# A nanobody against a TrkA domain protein

The target is a TrkA domain protein from Actinocatenispora sera.

Target sequence: MHTTRTTVLGVGALYDCQTRDGHHLRVVSEHRGARQLILYAASDRHDAPEKLTVRLAADEADQLADLLRSGSLPDRVAALERRLAALASAERHT

Starting nanobody, numbered sequentially along the chain: QVQLQESGGGLVQAGGSLRLSCAASGNIFSINFMGWYRQAPGKEREFVAAIDWYGDTFYADSVKGRFTISRDNAKNTVYLQMNSLKPEDTAVYYCASNDGDYWGQGTQVTVSS

Predicted starting complex, target first:
């Protein structure tokens, strides 16, 4: 997924994401922890596309992130440990 | 290398309307976001509204439903339509771009009760 980050003073950070299938979504990370999810209709890009916006409180965004994540916290820690070991091994060979 | 010029400020009665303009010149292709900020005497500068190149708009809660930000790409100009003005909207209004990289000189808006 290709992601571009933009900062908007007084709002927060905006993340524009392009999926491999060509879908465009935006995440707005507000200063106080709320999130907006913006899904854009099929991207013909001739005019402002139709969009659906959902605003999540910080705790709702955390719950959604857990639903999207494929593993438990222990499994994620183990996966991170494997990735760190692989990265450290790659550095020794370069 | 971007210049921002505000216009349209003035004195208006409570309940009235005013339209601010911000014209951008120079290297306008480096601008992703344009926004309005305001500062009342003795207060910190606060966010009012912003619009991006994609047409998404953002508003402070205090102005939602009363203010509308828009842009005219042919003129490289952003507008703030201010309706149902209140005395607490009295401030210097600044146009800014891209995380505060570029700022205008400001325009005074005064709302009398």
């Amino acid at each position: 997924m290709h992601t571009t980050r933009t900062t908007v003073l007084g709002v927060g950070a905006l993340y524009d994401c392009q999926t491999r299938d060509g879908h465009h979504l935006r995440v707005v990370s507000e200063h106080r922890g709320a999130r907006q999810l913006i899904l854009y209709a099929a991207s013909d890009r001739h005019d402002a596309p139709e969009k659906l916006t959902v605003r999540l409180a910080a705790d709702e965004a955390d719950q959604l992130a857990d639903l999207l994540r494929s593993g438990s916290l222990p499994d994620r820690v183990a996966a991170l440990e494997r990735r760190l070991a692989a990265l450290a091994s790659a550095e020794r060979h370069t | 290398q971007v210049q921002l010029q505000e216009s349209g400020g003035g004195l208006v009665q409570a309940g009235g309307s005013l339209r601010l303009s911000c014209a951008a010149s120079g290297n306008i292709f480096s601008i992703n976001f344009m926004g309005w900020y305001r500062q009342a005497p003795g207060k910190e500068r606060e966010f009012v509204a912003a619009i991006d190149w994609y047409g998404d708009t953002f508003y402070a809660d205090s102005v939602k439903g009363r203010f509308t930000i828009s842009r005219d790409n042919a003129k490289n100009t952003v507008y703030l339509q201010m309706n149902s003005l209140k005395p607490e909207d009295t401030a210097v209004y600044y146009c800014a771009s891209n995380d505060g990289d570029y700022w205008g000189q400001g325009t005074q808006v005064t709302v009398s009760s």

Every structure and every verdict on binding here comes from computation, not from experiment.

## Phe33 to Ala

The first variant changes Phe33, in the nanobody's CDR1, to Ala. The phenylalanine ring rests against the target's Thr6, Val8 and Leu14.

Predicted binding improves, and this variant becomes the running best. Ala33 only grazes Val8, but other binder residues gain contacts: Asn32 meets the target's Thr6, Tyr54 meets Arg26, and Asn98 forms a backbone-to-backbone hydrogen bond with Leu9. The ring may have been holding the surrounding loops away from the target.

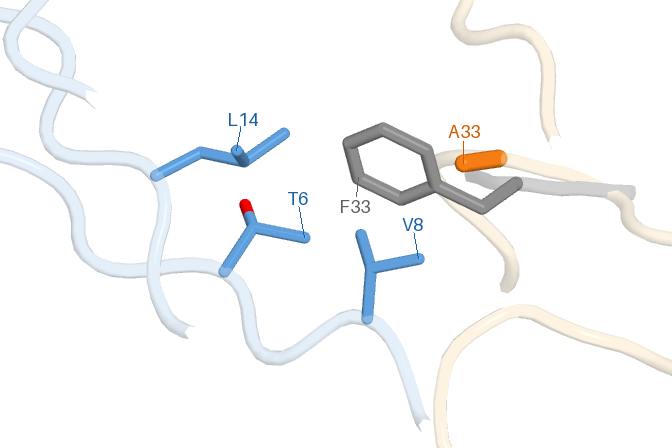
Phe33 to Ala near Thr6, Val8 and Leu14, with the old side chain in gray, the new one in orange and target residues in blue. The close-ups each come from a single predicted structure, whose polar contacts are dashed; the text goes by what most predictions agree on, which may be fewer bonds.

## Ile28 to Thr

Ile28, also in CDR1, becomes Thr. The isoleucine makes no lasting contact with the target.

Predicted binding is essentially unchanged, so the running best keeps Ile28. The threonine also stays clear of the target, which probably explains the indifference, although the binder's Asp56 now leans on the target's Tyr40.

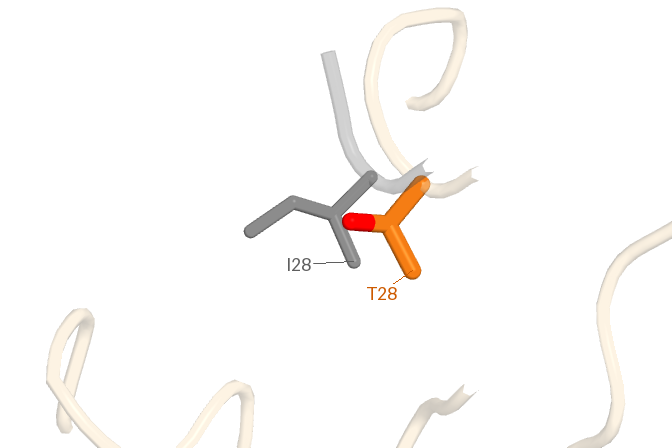
Ile28 to Thr, with no target residue close enough to be drawn.

## Asp52 to Tyr and Asn98 to Leu

In CDR2, Asp52 becomes Tyr, and in CDR3, Asn98 becomes Leu. The aspartate forms a salt bridge with the target's Arg26. The asparagine lies along a target strand, touching Val8 and hydrogen bonding to the backbone of Thr7 and Leu9.

Predicted binding falls sharply, and the nanobody can no longer be placed reliably. Tyrosine removes a negative charge beside Arg26, and a leucine side chain cannot form hydrogen bonds. Either loss could be responsible.

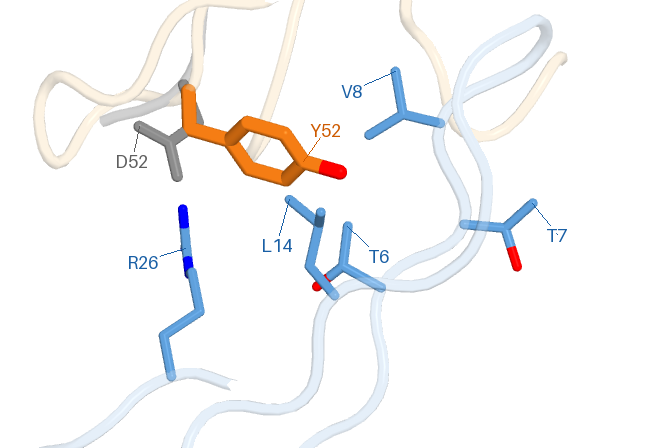
Asp52 to Tyr, overlaid on the earlier design's pose, with the target's Thr6, Thr7, Val8, Leu14 and Arg26.

## Asp52 to Pro, Tyr54 to Val, Gly55 to Ala and Phe58 to Trp

All four substitutions lie in CDR2. Asp52 pairs with the target's Arg26, Tyr54 lies against His24 and Arg26, Gly55 brushes Lys51, and Phe58 covers Val11, Leu14 and Val28.

The result is a large reduction in predicted binding, with no dependable model of the complex. Introducing proline and removing glycine both restrict a backbone, so the loop may be distorted as well as missing a salt bridge. No single substitution can be blamed.

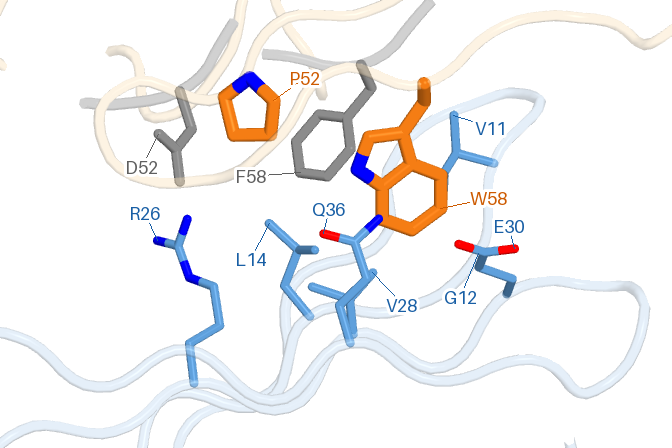
Phe58 to Trp and Asp52 to Pro, with target residues including Val11, Leu14, Arg26 and Val28.

## Ala33 to Val and Asn98 to Val

Valine replaces both Ala33, which just reaches the target's Val8, and Asn98, which follows the strand from Thr7 to Leu9.

Predicted binding is greatly reduced, and the nanobody's position becomes uncertain. Branched side chains could crowd the strand, and Val98 lacks the asparagine's hydrogen-bonding amide, but these effects cannot be separated.

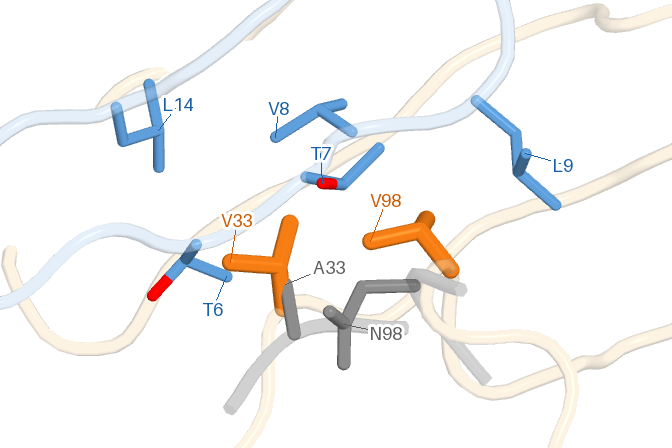
Asn98 to Val and Ala33 to Val beside the target's Thr6, Thr7, Val8, Leu9 and Leu14.

## Tyr54 to Phe and Phe58 to Tyr

This variant moves a hydroxyl group from one CDR2 ring to another. Tyr54 touches the target's His24 and Arg26, while Phe58 sits on Val11, Leu14 and Val28.

Predicted binding is reduced. Both rings keep their partners, Phe54 additionally reaches Asp16, and Tyr58 hydrogen bonds to Arg26. These contacts do not explain the decline, and they show that an extra hydrogen bond is no guarantee of a better design.

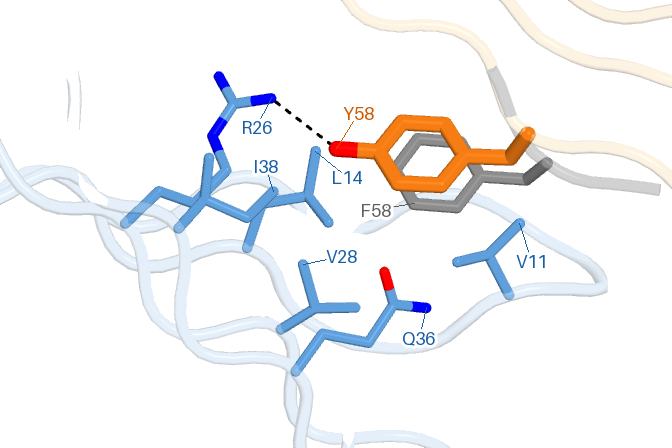
Phe58 to Tyr among the target's Val11, Leu14, Arg26, Val28, Gln36 and Ile38.

## Asp56 to Tyr and Phe58 to Trp

Larger aromatic residues replace Asp56 and Phe58. The aspartate forms salt bridges with the target's Arg26 and Lys51 and a hydrogen bond with Tyr40. The phenylalanine occupies the hydrophobic patch around Val11.

The pair reduces predicted binding. Tyr56 spreads over Arg26, Ile38, Tyr40 and Lys51 and still hydrogen bonds to Tyr40, while Trp58 covers the same patch as before. The likeliest cost is the lost salt bridges, since a neutral ring cannot balance the positive charges, though the tryptophan may contribute.

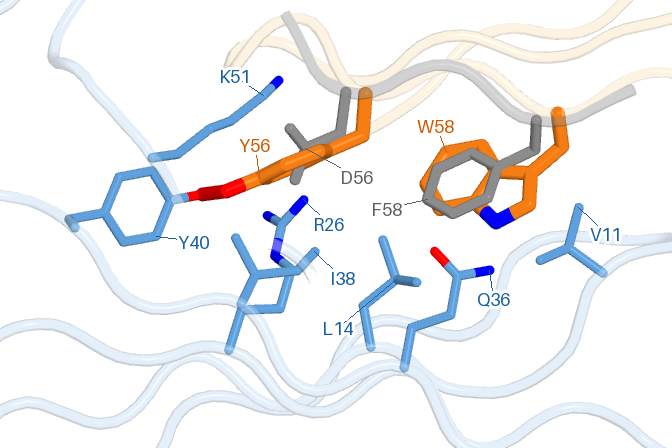
Asp56 to Tyr and Phe58 to Trp, with target residues including Val11, Leu14, Arg26, Tyr40 and Lys51.

## Asp52 to Gln and Tyr54 to His

Both of these CDR2 residues contact the target's Arg26, Asp52 through a salt bridge and Tyr54 through its ring, which also meets His24.

Predicted binding drops steeply, leaving no trustworthy arrangement of the two proteins. Glutamine is polar but longer than aspartate and uncharged, so it may serve the arginine poorly. The histidine's share in the loss is unknown.

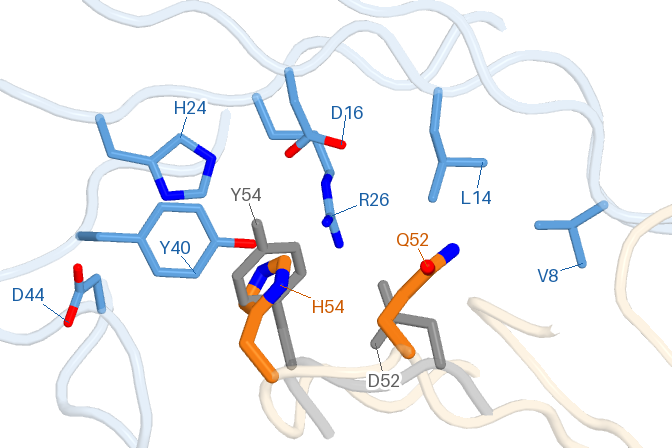
Tyr54 to His and Asp52 to Gln, with target residues including Asp16, His24, Arg26 and Tyr40.

## Tyr54 to Phe and Asp56 to Ser

Tyr54, next to the target's His24 and Arg26, loses its hydroxyl. Asp56, the partner of Arg26, Lys51 and Tyr40, shrinks to serine.

Predicted binding is reduced, and the modelled placement is unreliable. Serine cannot form salt bridges, which again suggests that the charge at position 56 matters. However, Phe54 also appeared in an earlier unfavorable variant and may share the blame.

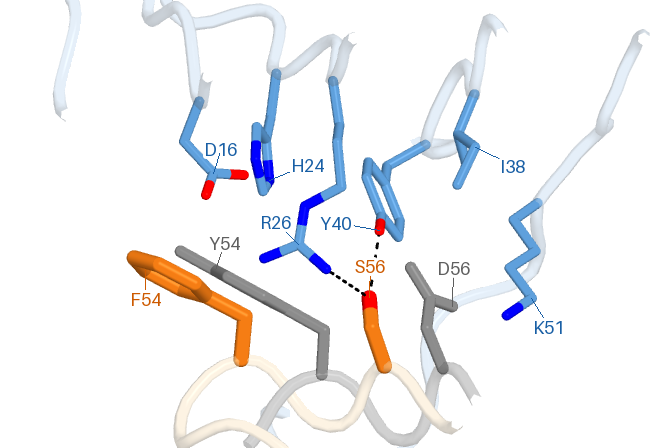
Tyr54 to Phe and Asp56 to Ser near the target's Asp16, His24, Arg26, Ile38, Tyr40 and Lys51.

## Tyr54 to Leu and Phe58 to Trp

The running best still has Tyr54 against the target's His24 and Arg26, and Phe58 on Val11, Leu14 and Val28. Here they become Leu and Trp.

Predicted binding is improved, and both substitutions enter the running best. Leu54 settles against the target's Tyr40. Trp58 keeps Val11 and Leu14, leaves Val28 and hydrogen bonds to Gln36, while the binder's Asn32 slips away from Thr6. Leucine may fit well against the tyrosine ring, and tryptophan can reach a polar neighbor from a hydrophobic patch, but neither is tested alone.

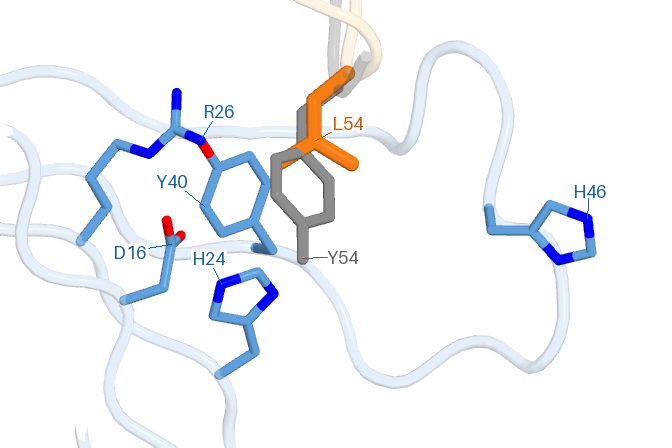
Tyr54 to Leu with the target's Asp16, His24, Arg26, Tyr40 and His46.

## Asn32 to Lys

Asn32 in CDR1, now only in faint contact with the target's Thr6, becomes Lys.

This substitution improves predicted binding and is carried forward. Lys32 lies against Thr6, and the binder's Trp53 gains contact with the target's Asp16. No salt bridge appears for the lysine, so the benefit plausibly comes from its longer reach.

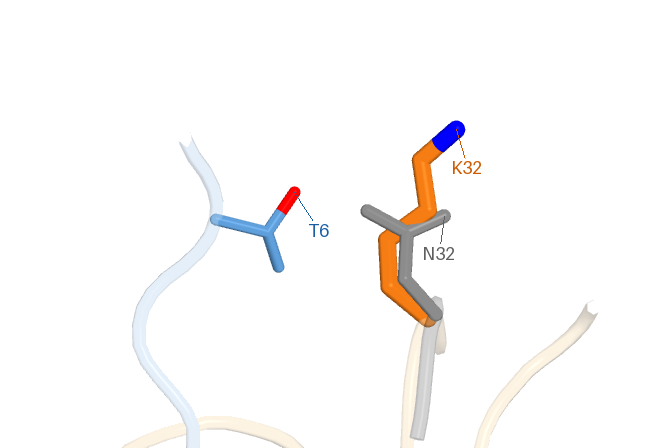
Asn32 to Lys beside the target's Thr6.

## Trp53 to Asp

Trp53 in CDR2, whose ring touches the target's Thr6 and Asp16, is replaced by a small acidic residue.

There is no appreciable change in predicted binding, and the running best retains Trp53. Asp53 finds no stable partner. The binder's Asn98 gains contact with Val8 and a hydrogen bond to the Thr7 backbone, while Ala33 loses Val8 and Asp99 loses Thr7. The ring appears dispensable, perhaps because these shifts offset its removal.

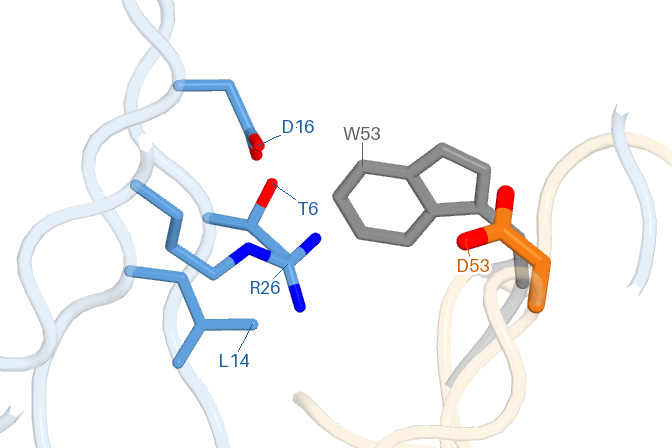
Trp53 to Asp near the target's Thr6, Leu14, Asp16 and Arg26.

## Asp52 to Thr, Trp53 to Asp, Trp58 to Phe and Asp99 to Thr

This variant combines three substitutions in CDR2 with one in CDR3. Beforehand, Asp52 pairs with the target's Arg26, Trp53 touches Thr6 and Asp16, Trp58 contacts Val11, Leu14 and Gln36, and Asp99 rests on Thr7.

Predicted binding improves, making this the new running best. Asp53 takes over the salt bridge to Arg26, and Thr52 hydrogen bonds to the same arginine. Phe58 lies on Val11, Val28 and Gln36, and Thr99 only skims Thr6 and Thr7. Elsewhere in the binder, Leu54 reaches Pro49 and Ala33 leaves Val8. Lys32 gains a salt bridge with the target's Asp16, though it also comes near the positive Arg26.

Unlike the earlier replacements of Asp52, this one supplies a new acid next door. Moving the charge may be what lets Asp53 find a partner, although the gain belongs to the four substitutions together.

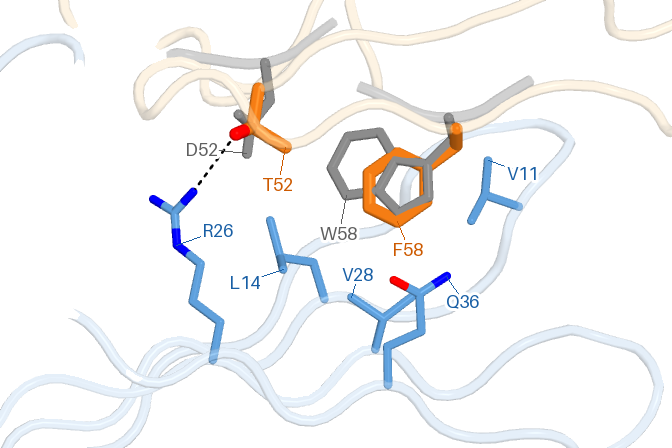
Trp58 to Phe and Asp52 to Thr with the target's Val11, Leu14, Arg26, Val28 and Gln36.

## Asp53 to Ser

Serine replaces Asp53, now a salt-bridge partner of the target's Arg26.

Predicted binding is reduced, so the aspartate stays. Ser53 makes only glancing contact with the target's Asp47, and the binder's Lys32 loses its salt bridge to Asp16 and moves away from Arg26. With Thr at position 52, the acid seems to support a network of charges, possibly by making it easier for lysine and arginine to sit close together.

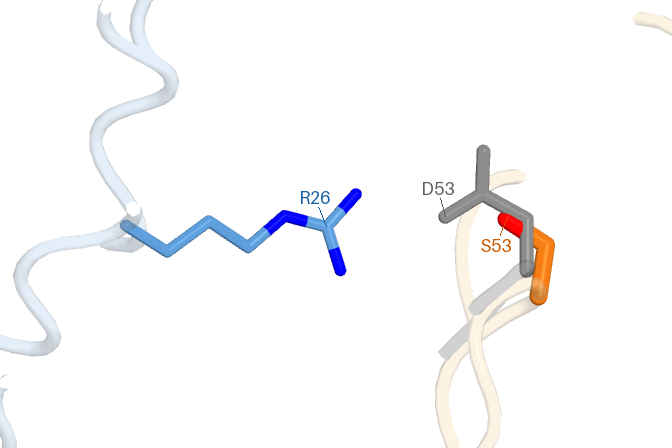
Asp53 to Ser beside the target's Arg26.

## Ala33 to Lys, Asp53 to Glu, Phe58 to Ile and Asn98 to Gln

These substitutions span all three CDRs. Ala33 is barely in reach of the target's Val8, Asp53 pairs with Arg26, and Phe58 contacts Val11, Val28 and Gln36. Asn98 touches Val8 and hydrogen bonds to Thr6 and to the backbone of Thr7 and Leu9.

Predicted binding is much reduced, and no convincing complex emerges. Glutamate and glutamine keep the old functional groups but extend them by a carbon, which could misplace them. Added bulk at position 33 or the missing ring at 58 could equally be at fault.

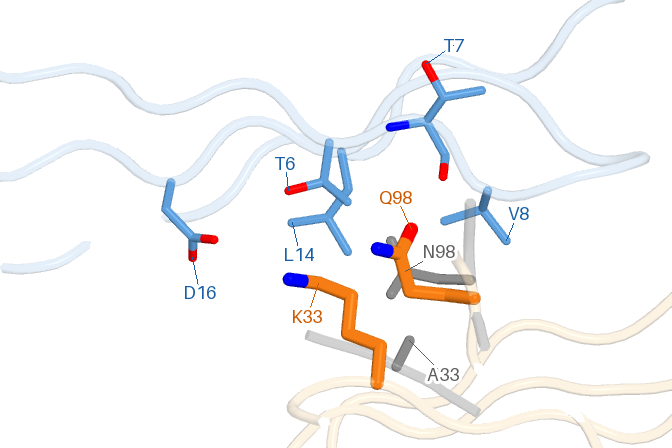
Asn98 to Gln and Ala33 to Lys near the target's Thr6, Thr7, Val8, Leu14 and Asp16.

## Asp53 to Ser and Asn98 to Ala

Serine again replaces Asp53, the partner of the target's Arg26. In addition, alanine replaces Asn98 along the strand from Thr6 to Leu9.

The reduction in predicted binding is large. Ser53 has no steady partner, and the binder's Lys32 loses both Thr6 and Asp16. Ala98 keeps Val8 and the backbone bond to Leu9, but not the hydrogen bonds to Thr6 and Thr7. Since Ser53 alone costs less, the asparagine side chain probably makes a contribution of its own.

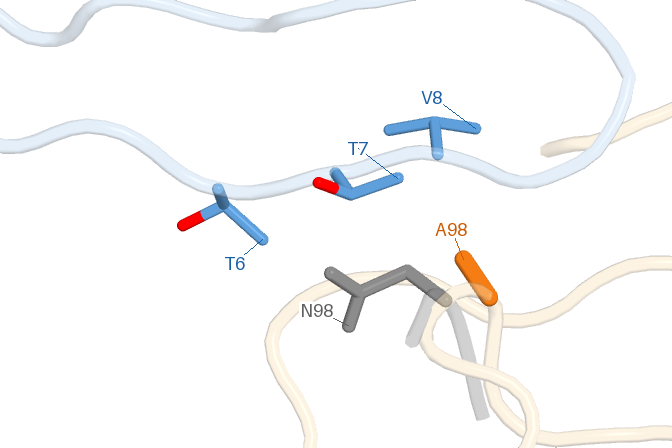
Asn98 to Ala beside the target's Thr6, Thr7 and Val8.

## The final design

The overall best is the variant that introduced Thr52. It differs from the start by Asn32 to Lys, Phe33 to Ala, Asp52 to Thr, Trp53 to Asp, Tyr54 to Leu and Asp99 to Thr, with Phe58 restored. Its predicted binding is greatly improved over the start, and its interface is modelled with confidence.

Final sequence: QVQLQESGGGLVQAGGSLRLSCAASGNIFSIKAMGWYRQAPGKEREFVAAITDLGDTFYADSVKGRFTISRDNAKNTVYLQMNSLKPEDTAVYYCASNTGDYWGQGTQVTVSS

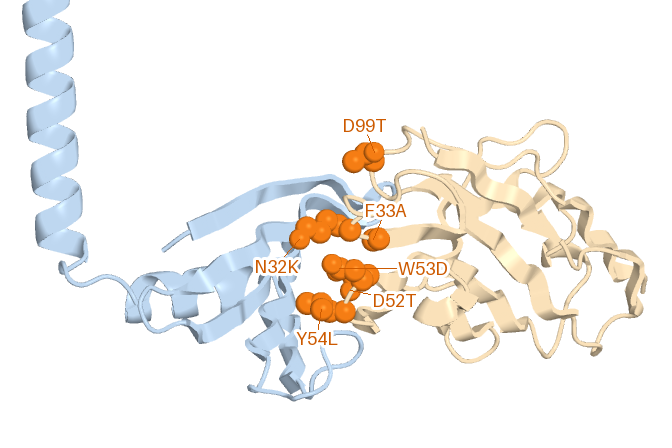
The final complex, with the target in pale blue, the binder in pale orange and side chains that differ from the start as orange spheres.

## What this target wants from a binder

Along the target strand from Thr6 to Leu9, the predictions favor close hydrogen bonding, with Asn at binder position 98 and a small residue, Ala, at 33. The framework adds Tyr37 and Trp103 against Leu9, Phe47 against Gly10 and Val11, and Asp61 paired with the target's Arg32, although none of these was varied.

Around the target's Arg26 and Lys51, they favor short acidic side chains: Asp56, together with Asp52 or, in the best design, Asp53 beside Thr52. The binder's Lys32 complements these by reaching Thr6 and Asp16. Hydrophobic contact comes from Leu54 against Tyr40 and Pro49, and from Phe or Trp at position 58 over the Val11 patch.

The predictions argue against a large ring at position 33, leaving both 52 and 53 without an acid, and replacing Asp56 or Asn98. Apart from the results for Phe33 and Asp53, these cautions rest on combined substitutions and are correspondingly less certain.